# Editing a nanobody against thioredoxin

The target was a thioredoxin from Enterobacterales, possibly one domain of a larger protein: MLDHYTVALEQWKGKQVYLNFWSASCGGCLAEMAALDKLSQQYPQDIVVVAINTDPQQVDISPLLAQRNISYPVIRDQLGITQERYQVIGTPTSFMIDRNGKVTELHQGARNEKDLTLLFQQWATGA

The starting binder was a 113-residue nanobody: DVQLVESGGGLVQPGGSLRLSCAASESISNYAIMAWYRQGPGEQRELVAVIILDLPGIYADSVKGRFTISRDNAKNMVYLLMSNLRPEDTAVYYCNRLYRDPWGQGTQVTVSS

Structure prediction before any mutation:
């Protein structure tokens, strides 16, 4: 599951990307995970969910991902380089990236399952 | 659409190094994902390296440990540093957003003794 995003690169071809920053101590992040996983599988031709974990290296996130049955790719930003440079104030924070690779929206904070479902549905069918 | 111009290719001996450059016609800070591809003679274009934001690059297995992708948003450039080059690295190299038209002309890399 973790660190296999190289294999997943072909899945990103021509798709919209939901890039999600999260940490293990973030309750809102954890509350979103099941919905993000379900939605990531529901629109496989249109949207890829990619998560960036911002926890320090000593935090083992593998049991948490396995317990929650997460199937979307998760990348560790163990050095905090991306969070620092993009001024990510907190988690969860998500970027919506269009099929051209351009960031079209930055959202800070969690969304409930209903709001995520509507967002993904509209995003997958909009163009 | 962004216009992309690749440069820095050339003829190099096995074991040598090259740095490819990709100049973009608009700010690349708007593009979270940039990538390098290559196309060998008679082959399909293949993904070589991807950079997401300022994260460490993601690489095809064939080039891991030898190639480094980077970006400089201030200079509006994407780079591919290639080291320990092998004959099988011979190809036309392209930069792009993730698999999007249009493509640049590419830059030829030829590795031969």
């Amino acid at each position: 599951m973790l660190d296999h995003y190289t294999v997943a690169l072909e899945q990103w071809k021509g798709k919209q990307v939901y890039l999600n920053f999260w940490s293990a101590s973030c309750g809102g992040c954890l509350a979103e995970m099941a919905a993000l996983d379900k939605l990531s599988q529901q629109y496989p031709q249109d949207i890829v969910v990619v998560a960036i974990n911002t926890d320090p290296q000593q935090v083992d996130i593998s049991p948490l991902l396995a317990q929650r049955n997460i199937s979307y790719p998760v990348i560790r930003d163990q050095l905090g380089i991306t969070q620092e440079r993009y001024q990510v104030i907190g988690t969860p924070t998500s970027f919506m990236i269009d099929r051209n690779g351009k960031v079209t929206e930055l959202h800070q904070g969690a969304r409930n399952e209903k709001d995520l479902t509507l967002l993904f549905q509209q995003w997958a069918t909009g163009a | 659409d962004v216009q992309l111009v690749e440069s820095g290719g050339g003829l190099v001996q096995p074991g040598g190094s090259l740095r490819l450059s990709c100049a973009a016609s608009e700010s690349i800070s708007n593009y979270a994902i940039m990538a390098w591809y290559r196309q060998g003679p008679g082959e399909q274009r293949e993904l070589v390296a991807v950079i997401i934001l300022d994260l460490p690059g993601i690489y095809a297995d064939s080039v891991k440990g030898r190639f480094t992708i980077s970006r400089d948003n201030a200079k509006n450039m994407v780079y591919l540093l290639m080291s320990n080059l092998r004959p099988e690295d011979t190809a036309v190299y392209y930069c792009n957003r993730l698999y999007r038209d249009p493509w640049g002309q590419g830059t030829q890399v030829t590795v031969s003794s």

The site included a helical stretch of the target around L9 and W12, hydrophobic strand residues such as L19, I52 and I97, a helix carrying T82, R85 and Y86, and loops at K13–K15 and D98–V103. Residues are numbered sequentially along each chain, without an antibody numbering scheme, and every edit is to the binder.

All structures and outcomes here came from comparing computed models, and none was measured.

## Step 1: L53M and L98Q

With L53M in CDR2 and L98Q in CDR3, computed binding went up. Methionine kept leucine's contacts with target L19, T82 and Y86, and traded F21 for F95.

L98 had rested against target W12. Glutamine instead hydrogen-bonded to the backbone of target K15 and G101, while its own backbone bonded to G14. An amide plausibly suits these loops because it can pair with exposed backbone groups, though either edit could have driven the gain. This variant became the current lead.

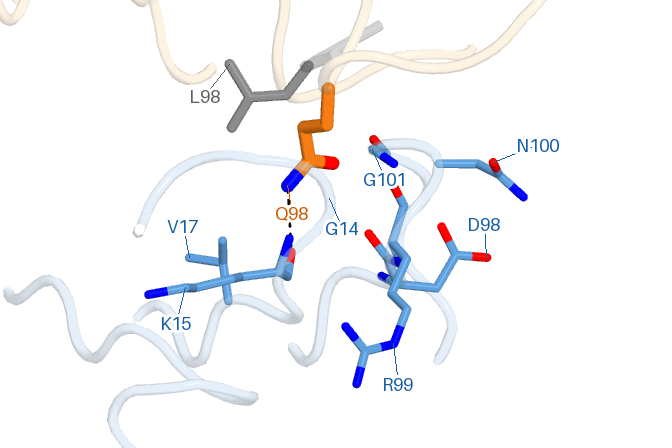
L98Q near target G14, K15 and G101, with the old side chain gray, the new one orange and target residues blue. These views use one predicted model apiece and draw its polar contacts as dashes; the description keeps to bonds found in a majority of the models.

## Step 2: N30R and D54E

N30R in CDR1 and D54E in CDR2 came out far behind in the prediction. N30 had only grazed target G101 and K102, while D54 formed a salt bridge with target R85. The variant could not be placed reliably. Arginine may have been repelled by K102, or the longer glutamate may have fitted the bridge poorly.

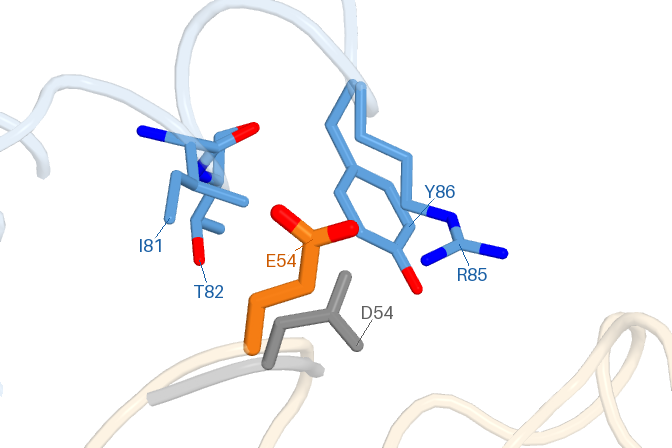
D54E overlaid on the earlier pose, near target T82, R85 and Y86.

## Step 3: Y31R and R100D

Computed binding fell sharply with Y31R in CDR1 and R100D in CDR3. Y31 had lain against target K102, and binder R100 had hydrogen-bonded to target N100. No dependable pose emerged, but trading an aromatic ring for a positive charge beside a lysine was a plausible cost.

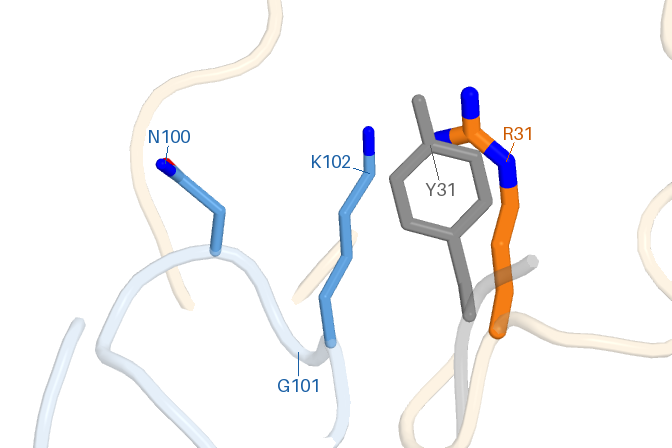
Y31R overlaid on the earlier pose, beside target N100, G101 and K102.

## Step 4: Y31F and Q98L

Y31F and Q98L came out behind in the prediction. Phenylalanine kept the ring that had met target K102 but lacked its hydroxyl, and leucine had no amide for the target's loop backbone. The pose was uncertain, so neither loss could be singled out.

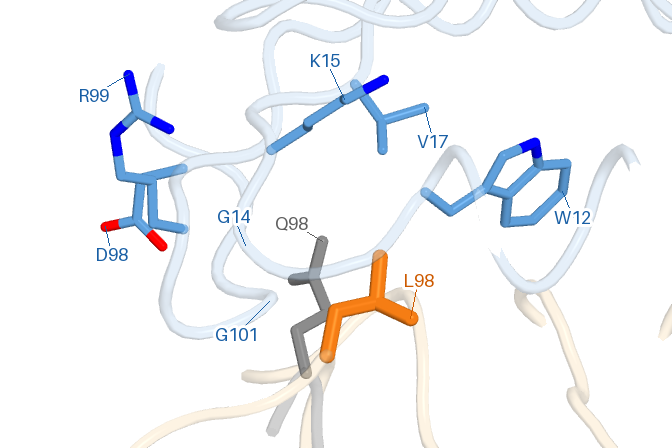
Q98L near target W12, G14, K15 and G101.

## Step 5: Y31F and Q98E

Pairing Y31F with Q98E sent computed binding far down, again without a trustworthy pose. Glutamate is shaped like glutamine, but its charged side chain cannot donate hydrogen bonds to backbone carbonyls. Since Y31F was shared with step 4, the deeper drop suggested that this spot tolerated an acid even less than leucine.

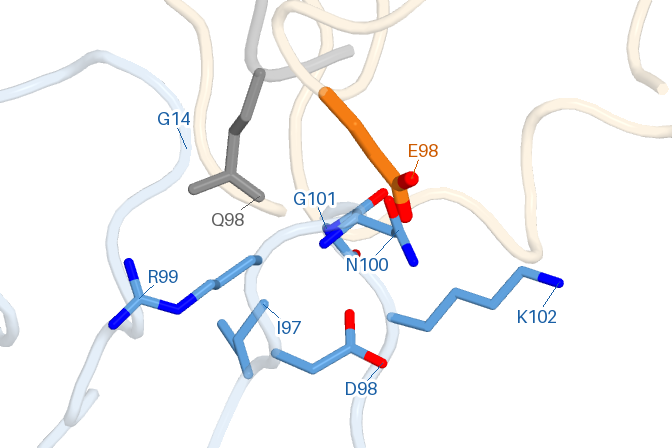
Q98E overlaid on the earlier pose, near target G14, D98 and G101.

## Step 6: N30T and V50I

N30T in CDR1 and V50I in CDR2 came out far ahead in the prediction. Threonine brushed target G101 and K102 as asparagine had. V50 had sat against target W12, whereas the larger isoleucine only skimmed L9 and W12. These light contacts did not explain the gain.

Elsewhere, binder I33 gained a backbone pairing with target G101, and the backbone of framework R45 bonded to target K13. Binder Q98 swapped its hydrogen bond to target G101 for one to G14. The binder may have settled better as a whole, and both edits joined the current lead.

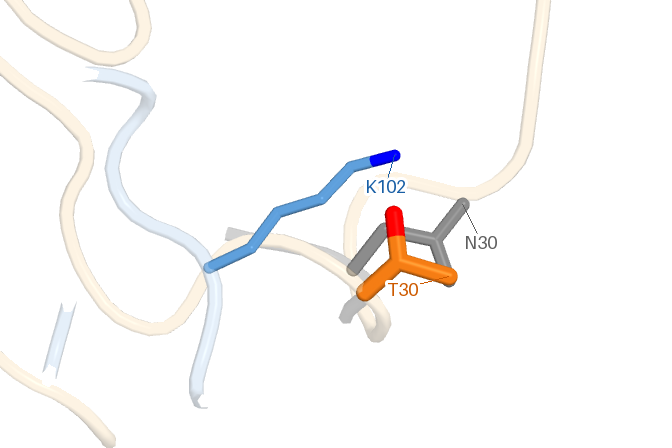
N30T beside target K102.

## Step 7: I52Y and L55D

The CDR2 edits I52Y and L55D cut computed binding steeply. Binder I52 had touched target W12 and L19, while L55 nestled against target I52, D77 and T82. The new pose was unreliable. Tyrosine may have been too bulky, and aspartate would have brought a charge into a partly greasy patch beside another acid.

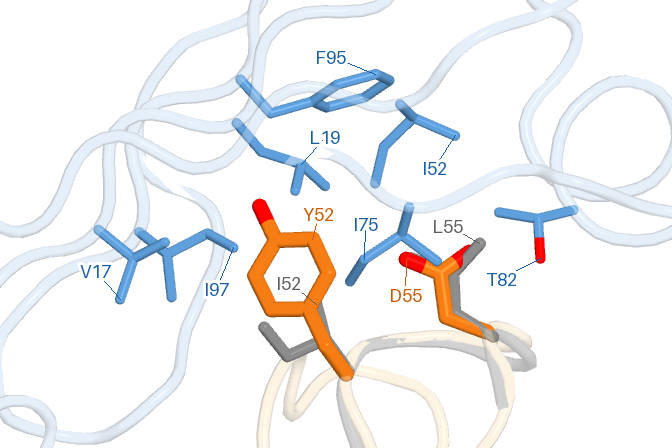
I52Y and L55D overlaid on the earlier pose, near target L19, I52 and T82.

## Step 8: Y31P and D54M

Y31P with D54M landed far behind in the prediction, and the binder shifted position. Proline held no consistent target contact where tyrosine had met K102. Methionine could not form the salt bridge with target R85 and ended up against L9. The backbone bonds gained in step 6 also vanished, suggesting that one or both original residues helped orient the binder.

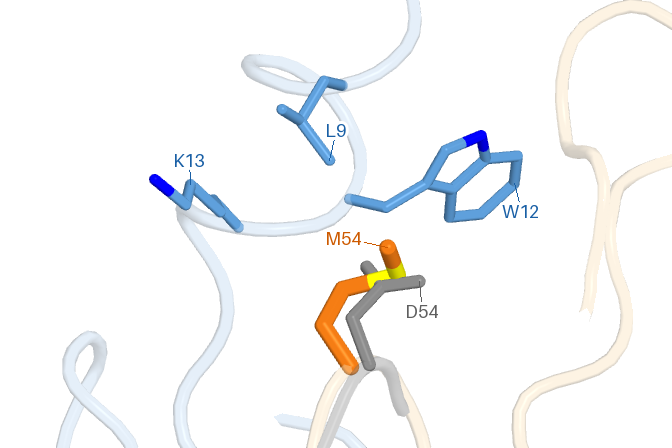
D54M near target L9, W12 and K13, with the old binder laid onto the new pose.

## Step 9: A32G and Y99F

Computed binding went down with A32G in CDR1 and Y99F in CDR3. Glycine kept the backbone pairing with target G101 but lost alanine's contact with I97. Phenylalanine lay against target K13 as tyrosine had, although binder R45 lost its bond to that residue. New contacts from binder T30 and Y31 apparently did not compensate.

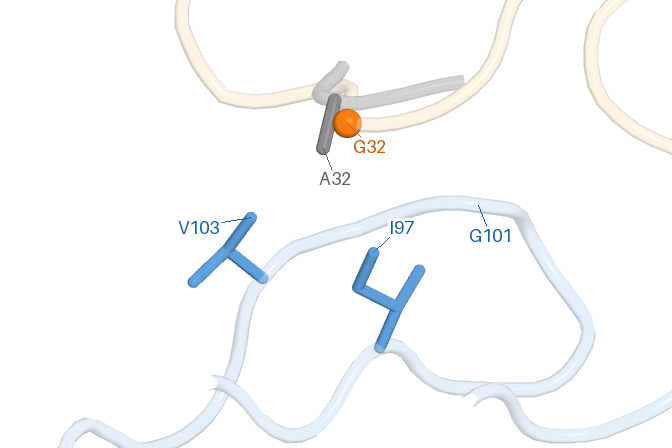
A32G near target I97, G101 and V103.

## Step 10: Y31S and L55Y

Y31S and L55Y brought a large drop in computed binding and left the pose unresolved. Serine removed the ring beside target K102, while tyrosine may have crowded the space that leucine had filled among target I52, D77 and T82.

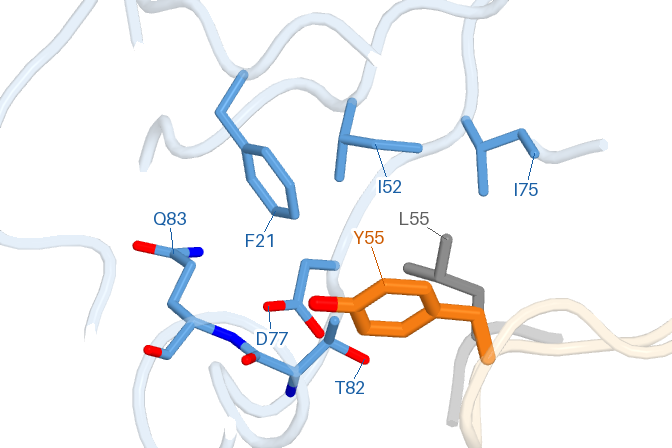
L55Y overlaid on the earlier pose, near target I52, D77 and T82.

## Step 11: Y59R and R97K

Y59R in CDR2 and R97K in CDR3 fell far behind in the prediction. Position 59 only grazed target L9 either way, and lysine made weaker contact with target N100 than arginine had. Binder Q98 also lost its side-chain grip on target G14, bonding through its backbone instead. These modest changes did not fully explain the drop.

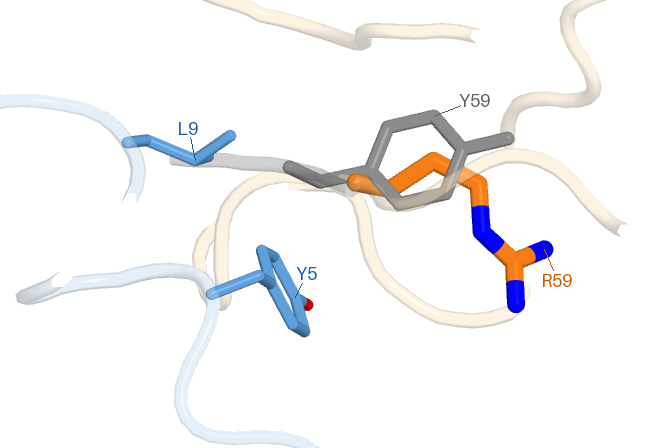
Y59R near target Y5 and L9.

## Step 12: Y59I and Y99E

With Y59I and Y99E, computed binding went far down. Y59 had been marginal to the interface, near target L9, while Y99 lay against target K13. Glutamate might seem a natural partner for lysine, but no convincing pose appeared. A ring lying along the lysine's carbon chain may have been more useful than an opposite charge.

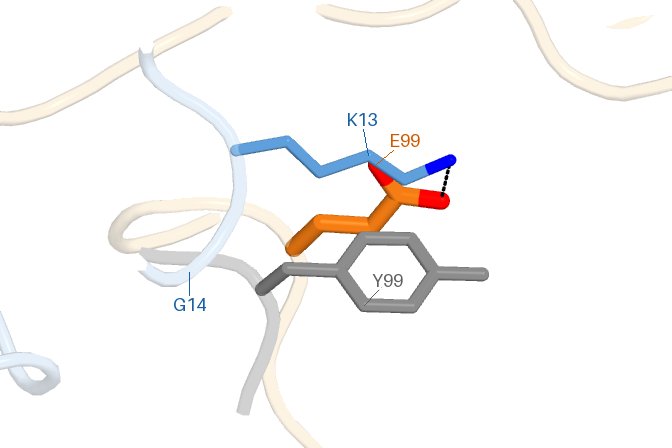
Y99E beside target K13 and G14.

## Step 13: I58Y and Y99L

I58Y in CDR2 and Y99L came out far behind in the prediction, with the placement in doubt. I58 had fitted among target M1, L9, W12 and I75, where tyrosine may have been too large. Leucine meanwhile took away the ring beside target K13.

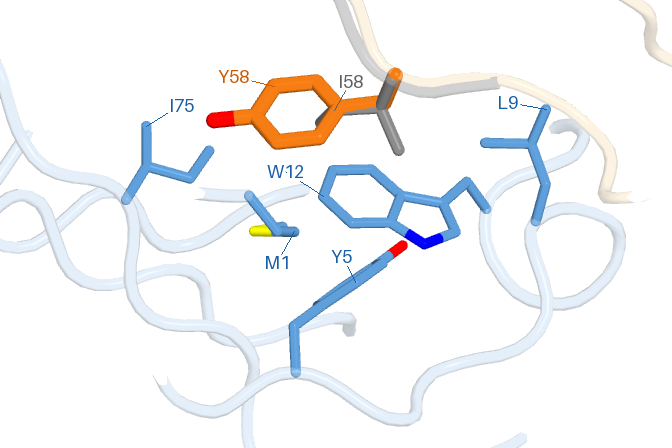
I58Y overlaid on the earlier pose, among target M1, L9, W12 and I75.

## Step 14: R97L and R100Q

Computed binding dropped heavily with R97L and R100Q in CDR3. Leucine still met target N100, but glutamine lost binder R100's hydrogen bond to it and only skimmed target G14, R99 and N100. The bond from binder R45 to target K13 disappeared, as did the contact between binder I58 and target I75. Despite some new backbone bonds, the wider interface may have loosened.

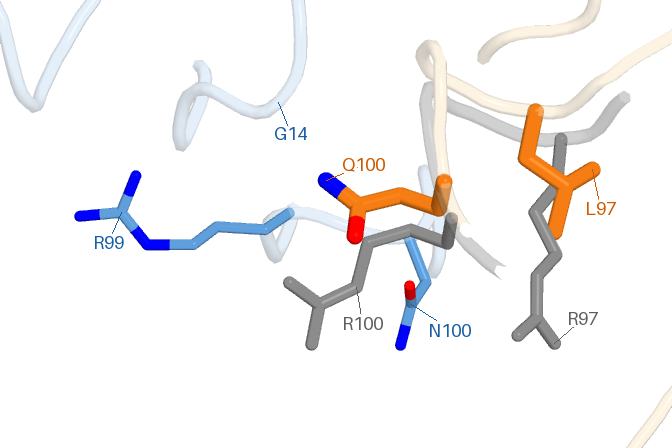
R100Q and R97L near target G14, R99 and N100.

## Step 15: I58V and R100K

I58V and R100K came out ahead in the prediction. The smaller valine kept target L9, W12 and I75 and exchanged M1 for Y5, while binder Q98 gained a hydrogen bond to the W12 backbone.

Lysine also lost the bond to target N100 and made only faint contact, so that bond seemed dispensable and an unlikely sole cause of the drop in step 14. Both edits entered the current lead.

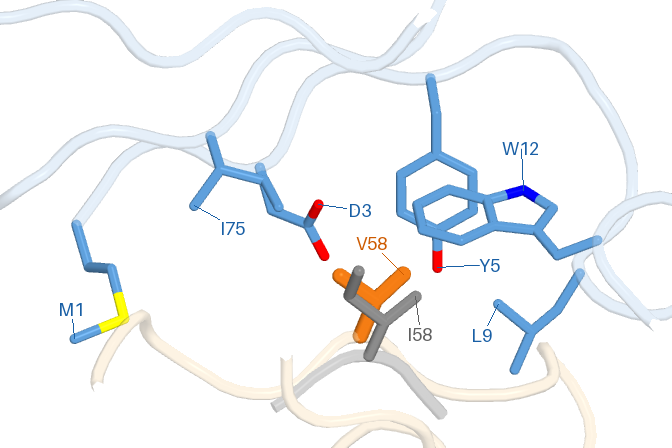
I58V among target Y5, L9, W12 and I75.

## Step 16: T30S and Q98L

T30S with Q98L lowered computed binding greatly. Serine, like threonine, only brushed the target loop around K102. Leucine gave up glutamine's hydrogen bonds to the backbone of target W12, G14 and K15, leaving a glancing contact with W12. Binder R45 and L47 also lost their bonds to target K13 and E10, suggesting that glutamine had helped seat the framework.

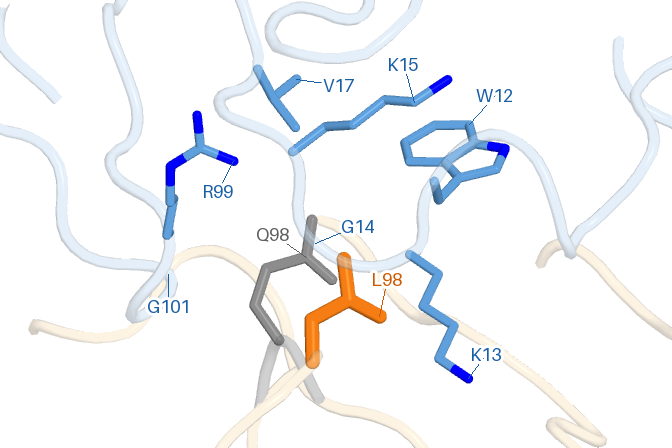
Q98L near target W12, G14 and K15.

## Step 17: L55E and R97Y

L55E and R97Y came out far behind in the prediction and yielded no credible pose. R97 had only lightly touched target N100, whereas L55 had sat against target I52, D77 and T82. As in step 7, an acid beside D77 was a plausible liability.

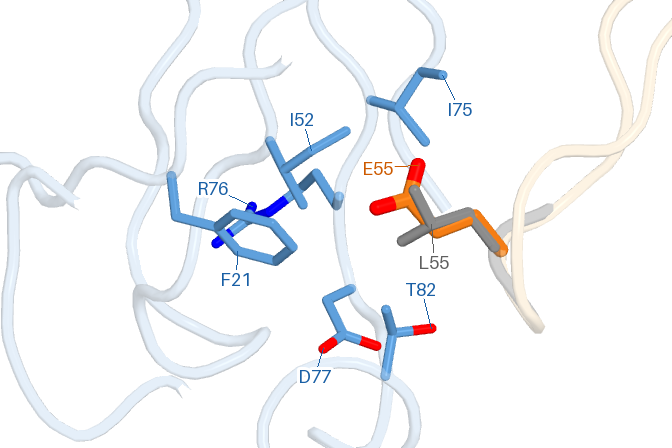
L55E overlaid on the earlier pose, near target I52, D77 and T82.

## Step 18: T30D and Q98L

Computed binding went far down with T30D and Q98L. Aspartate made firmer contact with target K102, and leucine settled against target W12. However, glutamine's hydrogen bonds were gone, and binder I33 lost its hold on target I97 and G101. The added packing apparently could not replace them.

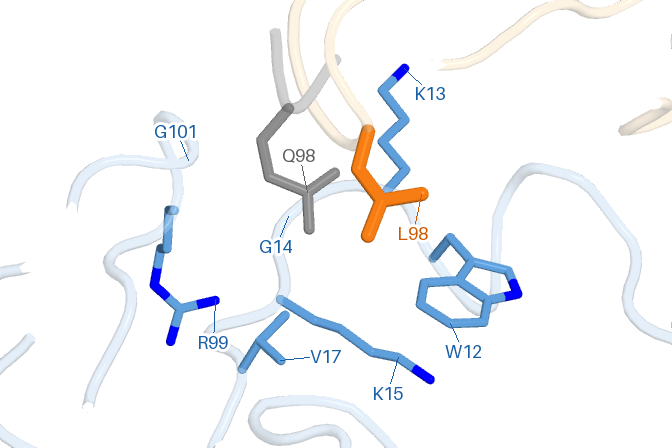
Q98L beside target W12, K13, G14 and K15.

## The resulting design

The best design was the lead from step 15, carrying N30T, V50I, L53M, I58V, L98Q and R100K. It came out far ahead of the start in the prediction, with a confidently modelled interface.

Its sequence was: DVQLVESGGGLVQPGGSLRLSCAASESISTYAIMAWYRQGPGEQRELVAIIIMDLPGVYADSVKGRFTISRDNAKNMVYLLMSNLRPEDTAVYYCNRQYKDPWGQGTQVTVSS

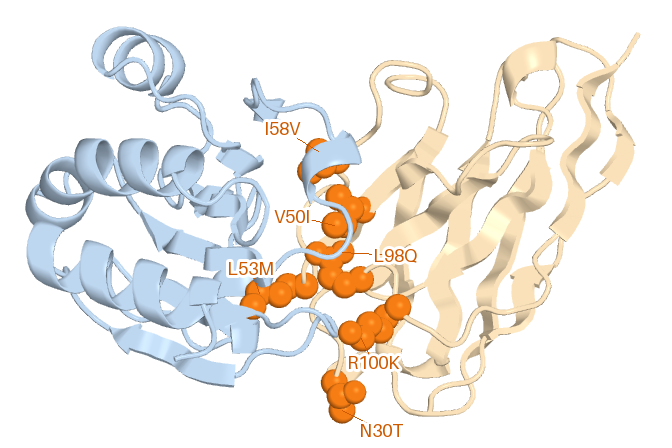
The final complex, with the target pale blue, the binder pale orange and side chains changed from the start as orange spheres.

## What the predictions favor

Edits always came in pairs, so these preferences are inferences. The most consistent was for glutamine at binder position 98, bonding to the backbone of target W12, G14 and K15. Every variant that replaced it fell behind.

In CDR2, the predictions favor aliphatic side chains on the target's hydrophobic surface: binder I50 against W12, I52 against L19, M53 among L19, Y86 and F95, L55 against the target's own I52, and V58 among Y5, L9, W12 and I75. Binder D54 adds the salt bridge to target R85.

Around that core, they favor tyrosines at binder positions 31 and 99 against target K102 and K13, with A32 and I33 covering target I97 and pairing with the G101 backbone. Binder T30 and K100 belonged to improved designs despite little direct contact.

The changes to avoid are tyrosine at binder positions 52, 55 or 58, acids at 55, 98 or 99, and replacement of Y31, D54, Y59 or R97, all of which appeared only in variants with weaker predicted binding.